# Mutating a nanobody against an antibiotic biosynthesis monooxygenase

The target, an antibiotic biosynthesis monooxygenase from Alphaproteobacteria: MISLSAIVPAKPGSEAAMKAALMDMAAYVRDNEPGTVDYYISQGIERPQIFTTYERFTDQAALEAHNGSDAIAKFFEIAQPLLDGEILVFIGSEVSTRADRG

The starting binder, a nanobody (VHH): EVQLVESGGGLVQPGGSLRLSCTTSTSVSSIFLVGWYRQAPGKQRELVASILSSGRPYYADSMKGRFTISRDNARNTVFLEMNNLTTEDTAVYYCNALHFRDGIGLRSYWGQGTQVTVSS

Predicted structure:
């Protein structure tokens, strides 16, 4: 299981537009990406311009399918002008799960 | 860091064609997403087309059919071929690269733009 954690900063005043773009991406993933096991998005409470994602993929092929999709390109069409700096991305091998302590 | 240099803009009559070039300072096939954007006077900047590191092209819905994005990996260049141009295509065209800095920061880099003017 591969995890991806991201920090997505929106420009001040662009929070609603970024939220909508992220929700559209999440809806696409839910409906079209069986290899993406979980796709969570949250908006900062103290800093509502900061969004975070936690994404879980079955394997490298699932991650590449997500990153190579038309939906990813469409997301960035909308989100690129809204960004306040970099998206920080951390990809990892999942070392714990809620289901199994082994 | 990624440097982007656009070229190929100019003055063209309606119905004409242009090919824009965006040369990247790093391997173009390693860049997550390269895009062509345009901005007409008084308008917001809008995507025309983009190309993923895989080579898969994407076109904004309003641009389909007349424009083609392509990539030459050996020359680190992304092209936008524009056909059947109209005065509504007059804008500054910008190249954008979305690329990882230090392996973790996915950052947007912009070129300075190239002017396309369609007039009779």
């Amino acid at each position: 299981m591969i995890s991806l954690s991201a920090i997505v900063p929106a420009k001040p005043g662009s929070e609603a537009a970024m939220k909508a773009a992220l929700m559209d991406m999440a809806a696409y993933v839910r409906d079209n990406e069986p290899g993406t096991v979980d796709y969570y998005i949250s908006q900062g409470i103290e800093r509502p311009q900061i969004f975070t994602t936690y994404e879980r993929f079955t394997d490298q092929a699932a991650l590449e399918a997500h990153n190579g999709s038309d939906a990813i390109a469409k997301f960035f069409e909308i989100a690129q002008p809204l960004l306040d700096g970099e998206i920080l991305v951390f990809i990892g091998s999942e070392v714990s799960t809620r289901a199994d302590r082994g | 860091e990624v440097q982007l240099v656009e070229s190929g803009g100019g003055l063209v009559q309606p119905g004409g064609s242009l090919r824009l070039s965006c040369t990247t300072s790093t391997s173009v096939s390693s860049i997550f997403l390269v895009g062509w954007y345009r901005q007409a006077p008084g308008k917001q900047r809008e995507l025309v087309a983009s190309i993923l590191s895989s080579g898969r092209p994407y076109y904004a819905d309003s641009m389909k059919g007349r424009f083609t994005i392509s990539r030459d990996n050996a020359r680190n260049t992304v092209f936008l071929e524009m056909n059947n141009l109209t005065t509504e295509d007059t804008a500054v065209y910008y190249c954008n690269a979305l690329h990882f800095r230090d392996g973790i920061g996915l950052r947007s880099y912009w070129g300075q733009g190239t002017q396309v003017t369609v007039s009779s």

The site comprised a largely helical stretch of the target, from Asn67 to Gln80, and a strand from Ile87 to Phe90, preceded by Glu86. The binder's CDR1 and CDR2 loops faced the helical stretch, while CDR3 reached both parts. Residues are numbered sequentially along each chain, not by an antibody scheme.

All structures and outcomes here were predicted by computer, and no binding was measured. Each mutant was made from, and compared with, the best design up to that point, called the template.

## Tyr58→Gln

Introduced into the template, Tyr58→Gln produced a large loss in predicted binding. The CDR2 tyrosine had rested against target Ala73, Lys74 and Glu77 and hydrogen-bonded to Glu77. Glutamine can also form hydrogen bonds but lacks the broad ring, which may have mattered. The mutant could not be placed reliably on the target, so its contacts were unknown.

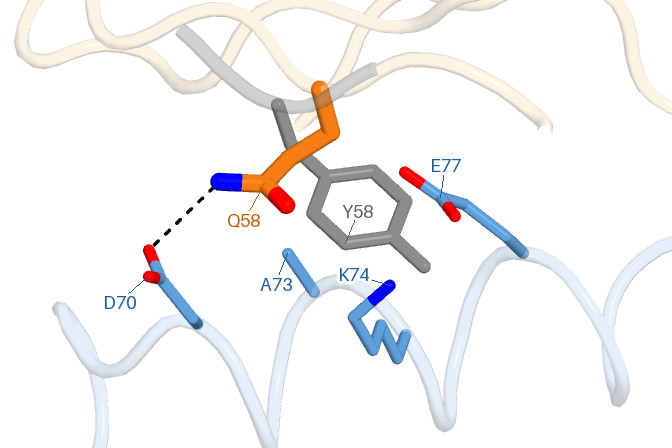
Tyr58→Gln beside target Asp70, Ala73, Lys74 and Glu77, with the old side chain gray, the new one orange and target residues blue. Only one of the repeated predictions is pictured each time, with dashes for its possible hydrogen bonds; the text follows the consensus of the predictions, so the two can differ.

## Gly105→Gln

Predicted affinity following Gly105→Gln, with the template as reference, was roughly maintained. This CDR3 glycine had only grazed target Glu86, Ile87 and Leu88, whereas glutamine lay against Glu86 and Leu88. There was evidently room for a side chain, though the cost of ordering a flexible, polar one may have offset the added contact. The template kept glycine.

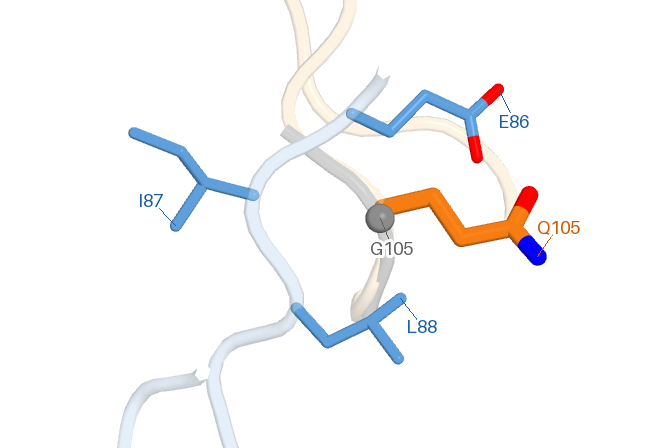
Gly105→Gln beside target Glu86, Ile87 and Leu88.

## Tyr58→Phe

According to the prediction, the Tyr58→Phe mutant bound the target worse than the template. The ring still met target Ala73, Lys74 and Glu77, but the hydrogen bond to Glu77 was gone. Since phenylalanine differs from tyrosine only by the hydroxyl, that bond probably contributed to binding. The loss was milder than with glutamine, suggesting that the ring contributed too.

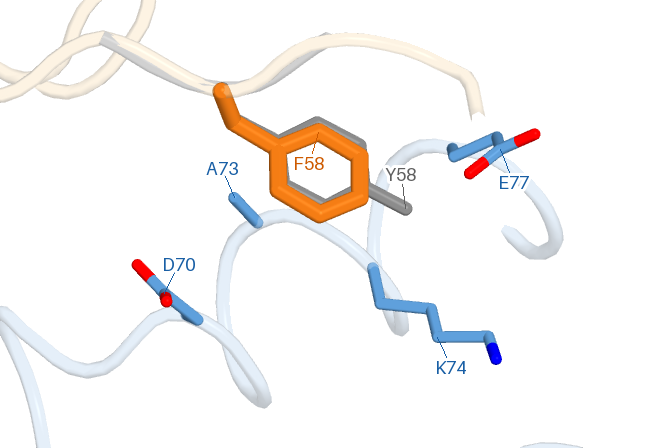
Tyr58→Phe beside target Ala73, Lys74 and Glu77.

## Tyr58→Asp

In the model, Tyr58→Asp made the binder much worse at holding the target. Aspartate formed a salt bridge with target Lys74, but it lost the contact with Ala73 and brought a negative charge close to Glu77. Binder Tyr37 and Ser50 gained hydrogen bonds to Glu77, the former to its backbone. These gains apparently could not offset the missing ring and the charge repulsion.

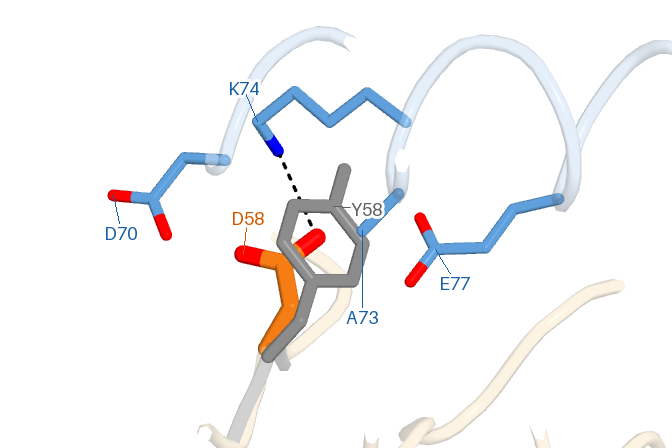
Tyr58→Asp beside target Ala73, Lys74 and Glu77.

## Leu33→Phe/Ser108→Gln

Introduced together, Leu33→Phe/Ser108→Gln produced a large loss in predicted binding. In the template, Leu33 of CDR1 touched target Phe76, and Ser108 of CDR3 hydrogen-bonded to target Gln80. Both replacements were larger and could have crowded the helix. No dependable complex emerged, and this mutant alone could not show which mutation was responsible.

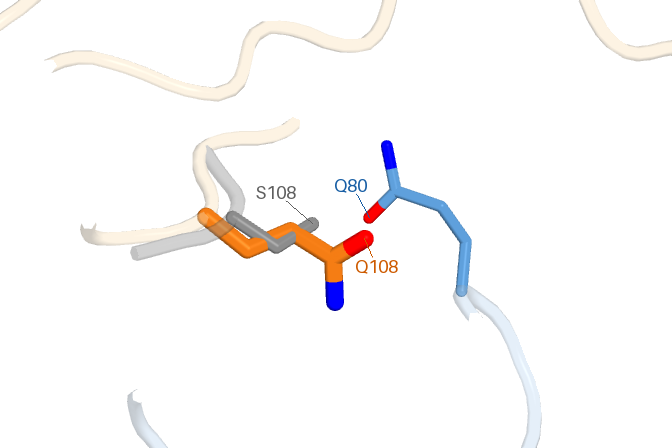
Ser108→Gln near target Gln80, with the mutant laid onto the template's pose.

## Ser54→Asn/Phe100→Tyr

Modelled affinity following Ser54→Asn/Phe100→Tyr increased over that of the template. Ser54 in CDR2 had made no lasting contact with the target, but the longer asparagine hydrogen-bonded to the backbone of target Gly68. In CDR3, Tyr100 lay against target Val89 as phenylalanine had. The new hydrogen bond was a plausible explanation, although neither mutation was tested alone. This mutant became the template.

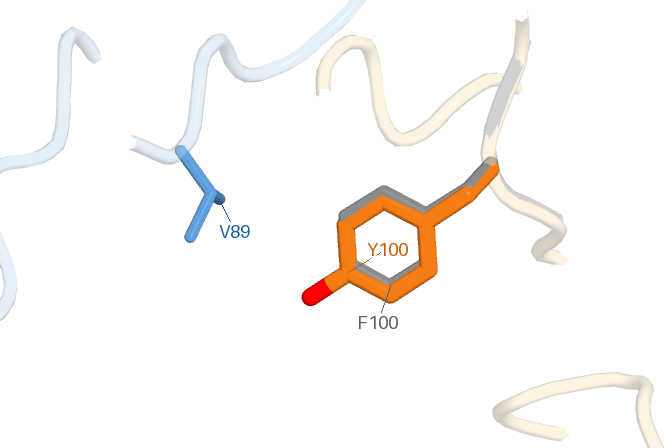
Phe100→Tyr beside target Val89.

## Leu52→Tyr

The Leu52→Tyr mutant was predicted to bind far worse than the new template. The CDR2 leucine had sat against target Gly68. Tyrosine kept that contact, reached target Ala73 and hydrogen-bonded to the backbones of Ser69 and Ala73.

Elsewhere, binder Tyr58 gained contact with target Asp70, and binder Leu98 with target Gln80. However, Tyr58 no longer nestled against Glu77, and the hydrogen bonds from binder Asn54 to target Gly68 and from binder Tyr37 to target Gln80 disappeared. The bulky ring seemed to have made its own contacts by shifting the rest of the interface.

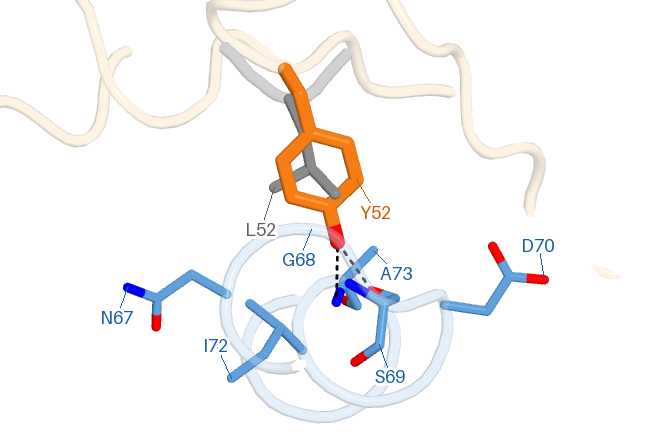
Leu52→Tyr beside target Gly68, Ser69 and Ala73.

## Tyr58→Asn

According to the prediction, Tyr58→Asn made the binder much worse at holding the target. Asparagine touched only target Ala73, giving up Lys74 and Glu77 along with the hydrogen bond. Because this neutral residue also fared poorly, charge repulsion was probably not the whole explanation for aspartate. Both lacked tyrosine's reach and flat surface.

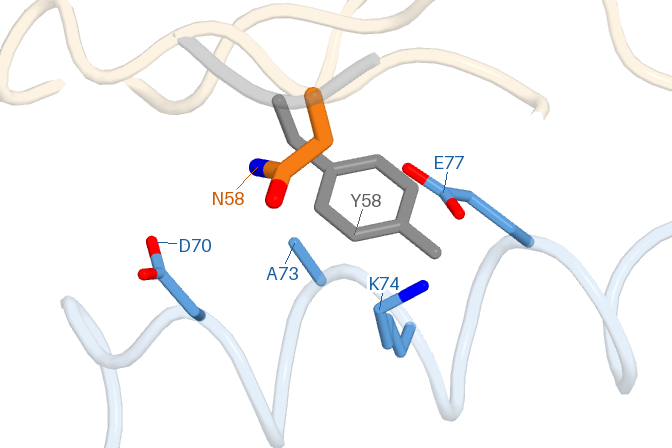
Tyr58→Asn beside target Ala73, Lys74 and Glu77.

## Phe32→Leu

Placed in the template, Phe32→Leu produced a loss in computed binding. The CDR1 ring had spanned target Asn67, Ile72 and Phe76, but leucine retained only Asn67. Binder Leu33 picked up a contact with target Ala73, which did not compensate. Although hydrophobic, leucine appeared too small to cover the nonpolar patch formed by Ile72 and Phe76.

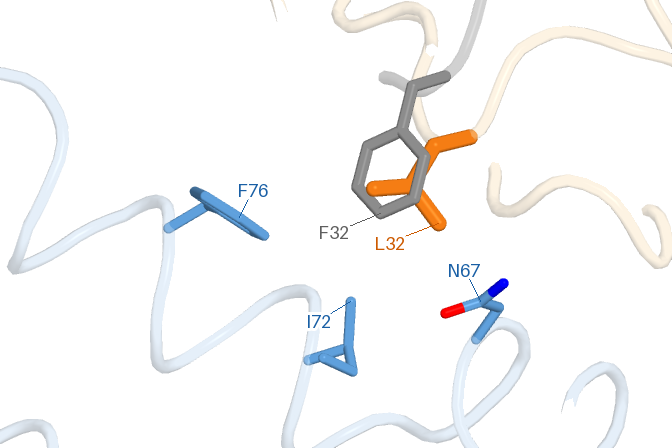
Phe32→Leu beside target Asn67, Ile72 and Phe76.

## Tyr58→Gly

Following Tyr58→Gly, predicted affinity decreased sharply relative to the template. With no side chain, the position merely brushed target Glu77. As in the aspartate mutant, binder Ser50 and Tyr37 formed hydrogen bonds to Glu77, and here Tyr37 lost its bond to target Gln80. The neighbours seemed able to reach Glu77 but not to replace the ring's cover of the helix.

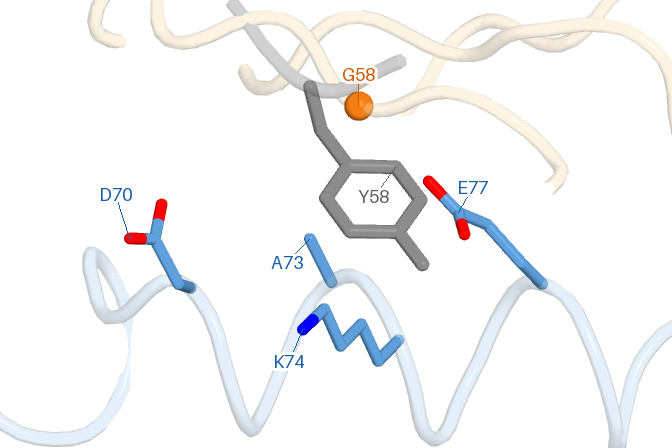
Tyr58→Gly beside target Ala73, Lys74 and Glu77.

## Arg56→Ser/Leu106→Glu

According to the prediction, the Arg56→Ser/Leu106→Glu mutant bound far worse than the template. Arg56 in CDR2 had formed a salt bridge with target Asp70. Leu106 in CDR3 had lain against target Phe76 and Ile87, its backbone hydrogen-bonded to that of Ile87. Serine removed the positive charge, while glutamate put a negative one at a nonpolar contact. Either could have been costly, and the modelled complex was too uncertain to interpret.

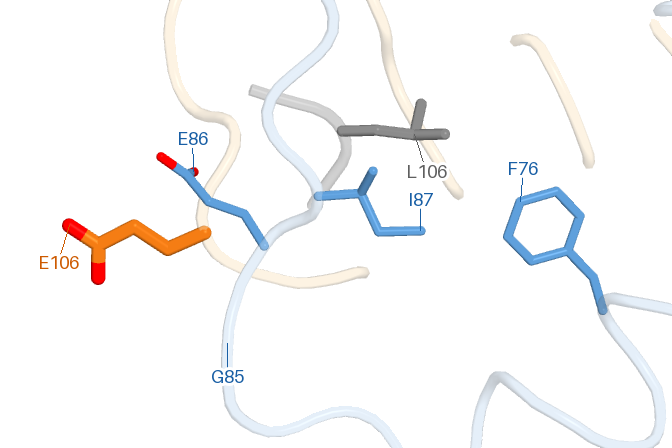
Leu106→Glu near target Phe76, Glu86 and Ile87, with the mutant laid onto the template's pose.

## Leu52→Met

In the model, Leu52→Met made the binder worse at holding the target. Methionine kept the contact with target Gly68 and extended to Ile72, but binder Asn54 again lost its hydrogen bond to Gly68. Both longer replacements had thus added contacts while disturbing the same neighbour. Methionine's flexibility may explain why it cost less than tyrosine.

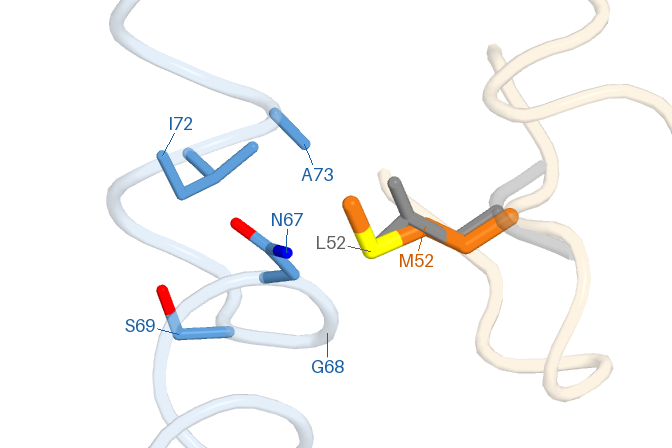
Leu52→Met beside target Gly68 and Ile72.

## Ile104→Phe/Leu106→Val

Introduced into the template, Ile104→Phe/Leu106→Val produced a large loss in predicted binding. Both CDR3 positions kept their backbone hydrogen bonds to the target strand, 104 with Val89 and 106 with Ile87. Phe104 also touched target Phe90, as isoleucine had. The shorter Val106, however, lost leucine's side-chain contacts with target Phe76 and Ile87. This suggested that backbone pairing needed the support of hydrophobic packing, though a cost from Phe104 could not be excluded.

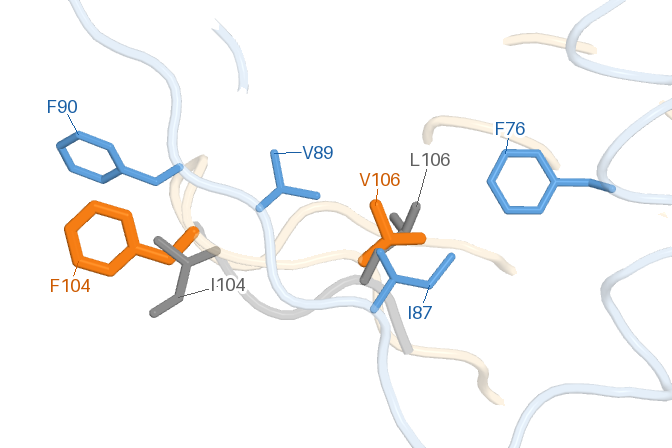
Ile104→Phe/Leu106→Val beside target Phe76, Ile87, Val89 and Phe90.

## Leu33→Ala/Arg56→Glu

Computed affinity following Leu33→Ala/Arg56→Glu fell far below that of the template. Alanine removed most of the side chain that had met target Phe76, and glutamate reversed the charge that had paired with target Asp70. A cavity and an electrostatic repulsion were both plausible. The prediction did not settle on a binding arrangement, and the two effects could not be separated.

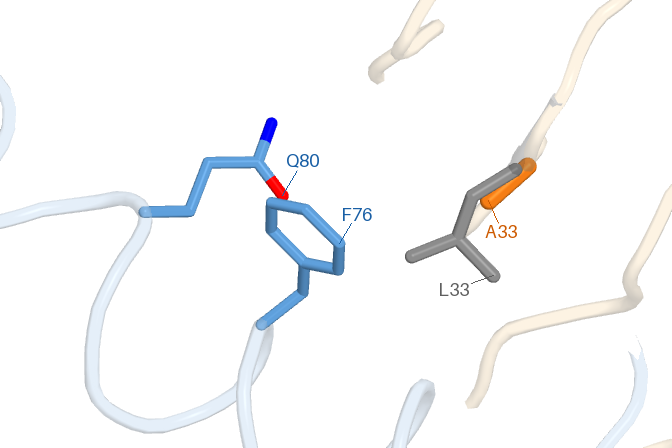
Leu33→Ala near target Phe76 and Gln80, with the mutant laid onto the template's pose.

## Leu33→Phe

The Leu33→Phe mutant was predicted to bind the target far worse than the template. Phenylalanine still touched target Phe76, and binder Leu98 gained contact with target Gln80, but binder Tyr58 lost its packing against target Glu77. The larger ring probably altered how the binder sat on the helix. This mutation might therefore have sufficed for the earlier loss with Leu33→Phe/Ser108→Gln, leaving the effect of Ser108→Gln unresolved.

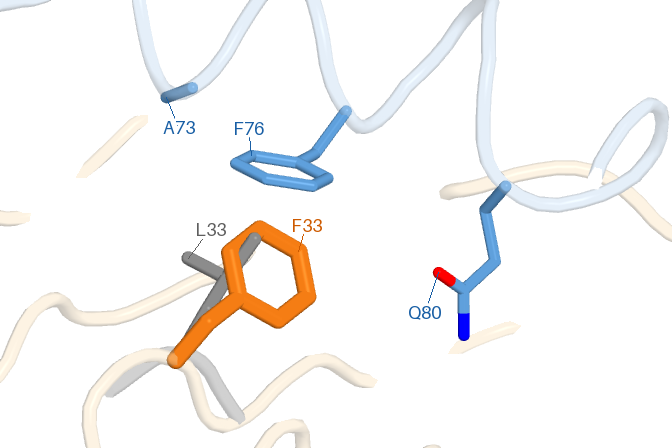
Leu33→Phe beside target Ala73, Phe76 and Gln80.

## Gly105→Tyr

According to the prediction, Gly105→Tyr made the binder better at holding the target. Where glycine had hardly met the strand, tyrosine lay against target Glu86 and Leu88, and binder Ile104 also gained contact with Leu88. Glutamine had reached the same target residues without benefit, albeit in the earlier template. The advantage thus probably came from the broad, rigid ring, which suits a nonpolar neighbour such as Leu88. This mutant became the template.

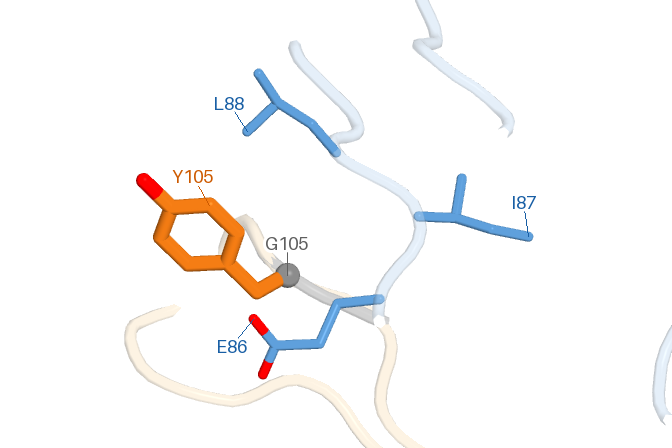
Gly105→Tyr beside target Glu86, Ile87 and Leu88.

## Leu106→His/Arg107→Pro

Introduced into that template, Leu106→His/Arg107→Pro produced a large loss in predicted binding. Leu106 had touched target Phe76 and paired with the backbone of Ile87, while Arg107 had formed a salt bridge with target Glu86. Histidine added polarity at a hydrophobic contact, and proline removed the charge and may have distorted the CDR3 backbone. The mutant had no trustworthy placement, and neither mutation could be singled out.

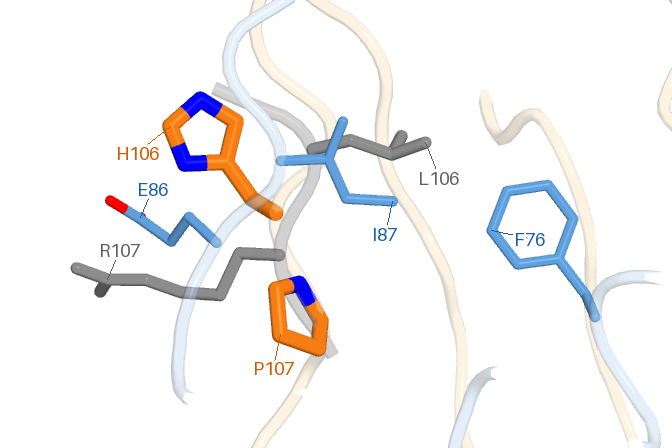
Leu106→His/Arg107→Pro near target Phe76, Glu86 and Ile87, with the mutant laid onto the template's pose.

## The resulting design

The best design carried Ser54→Asn/Phe100→Tyr/Gly105→Tyr. It was predicted to bind far better than the starting nanobody, and its interface was modelled with confidence.

Its sequence: EVQLVESGGGLVQPGGSLRLSCTTSTSVSSIFLVGWYRQAPGKQRELVASILSNGRPYYADSMKGRFTISRDNARNTVFLEMNNLTTEDTAVYYCNALHYRDGIYLRSYWGQGTQVTVSS

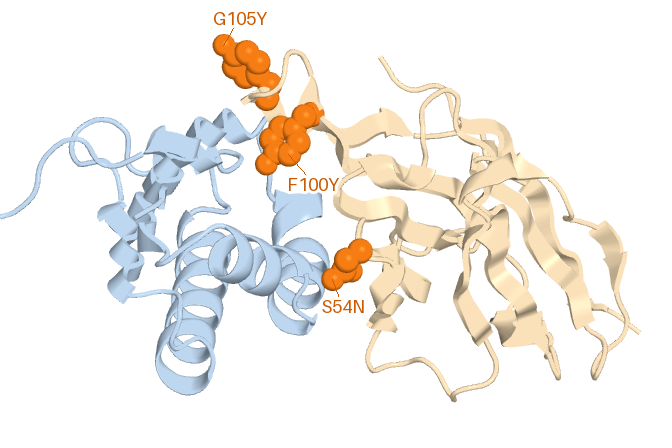
The final complex, with the target pale blue, the binder pale orange and the side chains that differ from the start as orange spheres.

## What the predictions favored at this site

Along the target's helical stretch, the predictions favored a close fit of size and shape. Binder position 58 needed tyrosine, apparently both for its ring against Ala73, Lys74 and Glu77 and for its hydroxyl. Position 32 preferred phenylalanine to leucine over target Ile72 and Phe76. At positions 33 and 52, leucine was favored, and larger residues disturbed contacts elsewhere.

Along the target strand, the favored design paired the backbones of binder Ile104 and Leu106 with Val89 and Ile87, and set an aromatic ring at 105 against Glu86 and Leu88. It also retained Leu106 against target Phe76, Arg56 opposite target Asp70 and Arg107 opposite target Glu86. Changes to these three were always unfavorable but were made only in double mutants, so their individual importance was uncertain.

Both predicted gains involved positions that had made little contact, 54 and 105, although Asn54 was never separated from Tyr100. The predictions therefore favored filling unused space at the edge of the interface while preserving its existing contacts. They argued against shrinking the rings at 32 and 58, enlarging the leucines at 33 and 52, and, more tentatively, shortening Leu106, making it polar or giving up the salt bridges.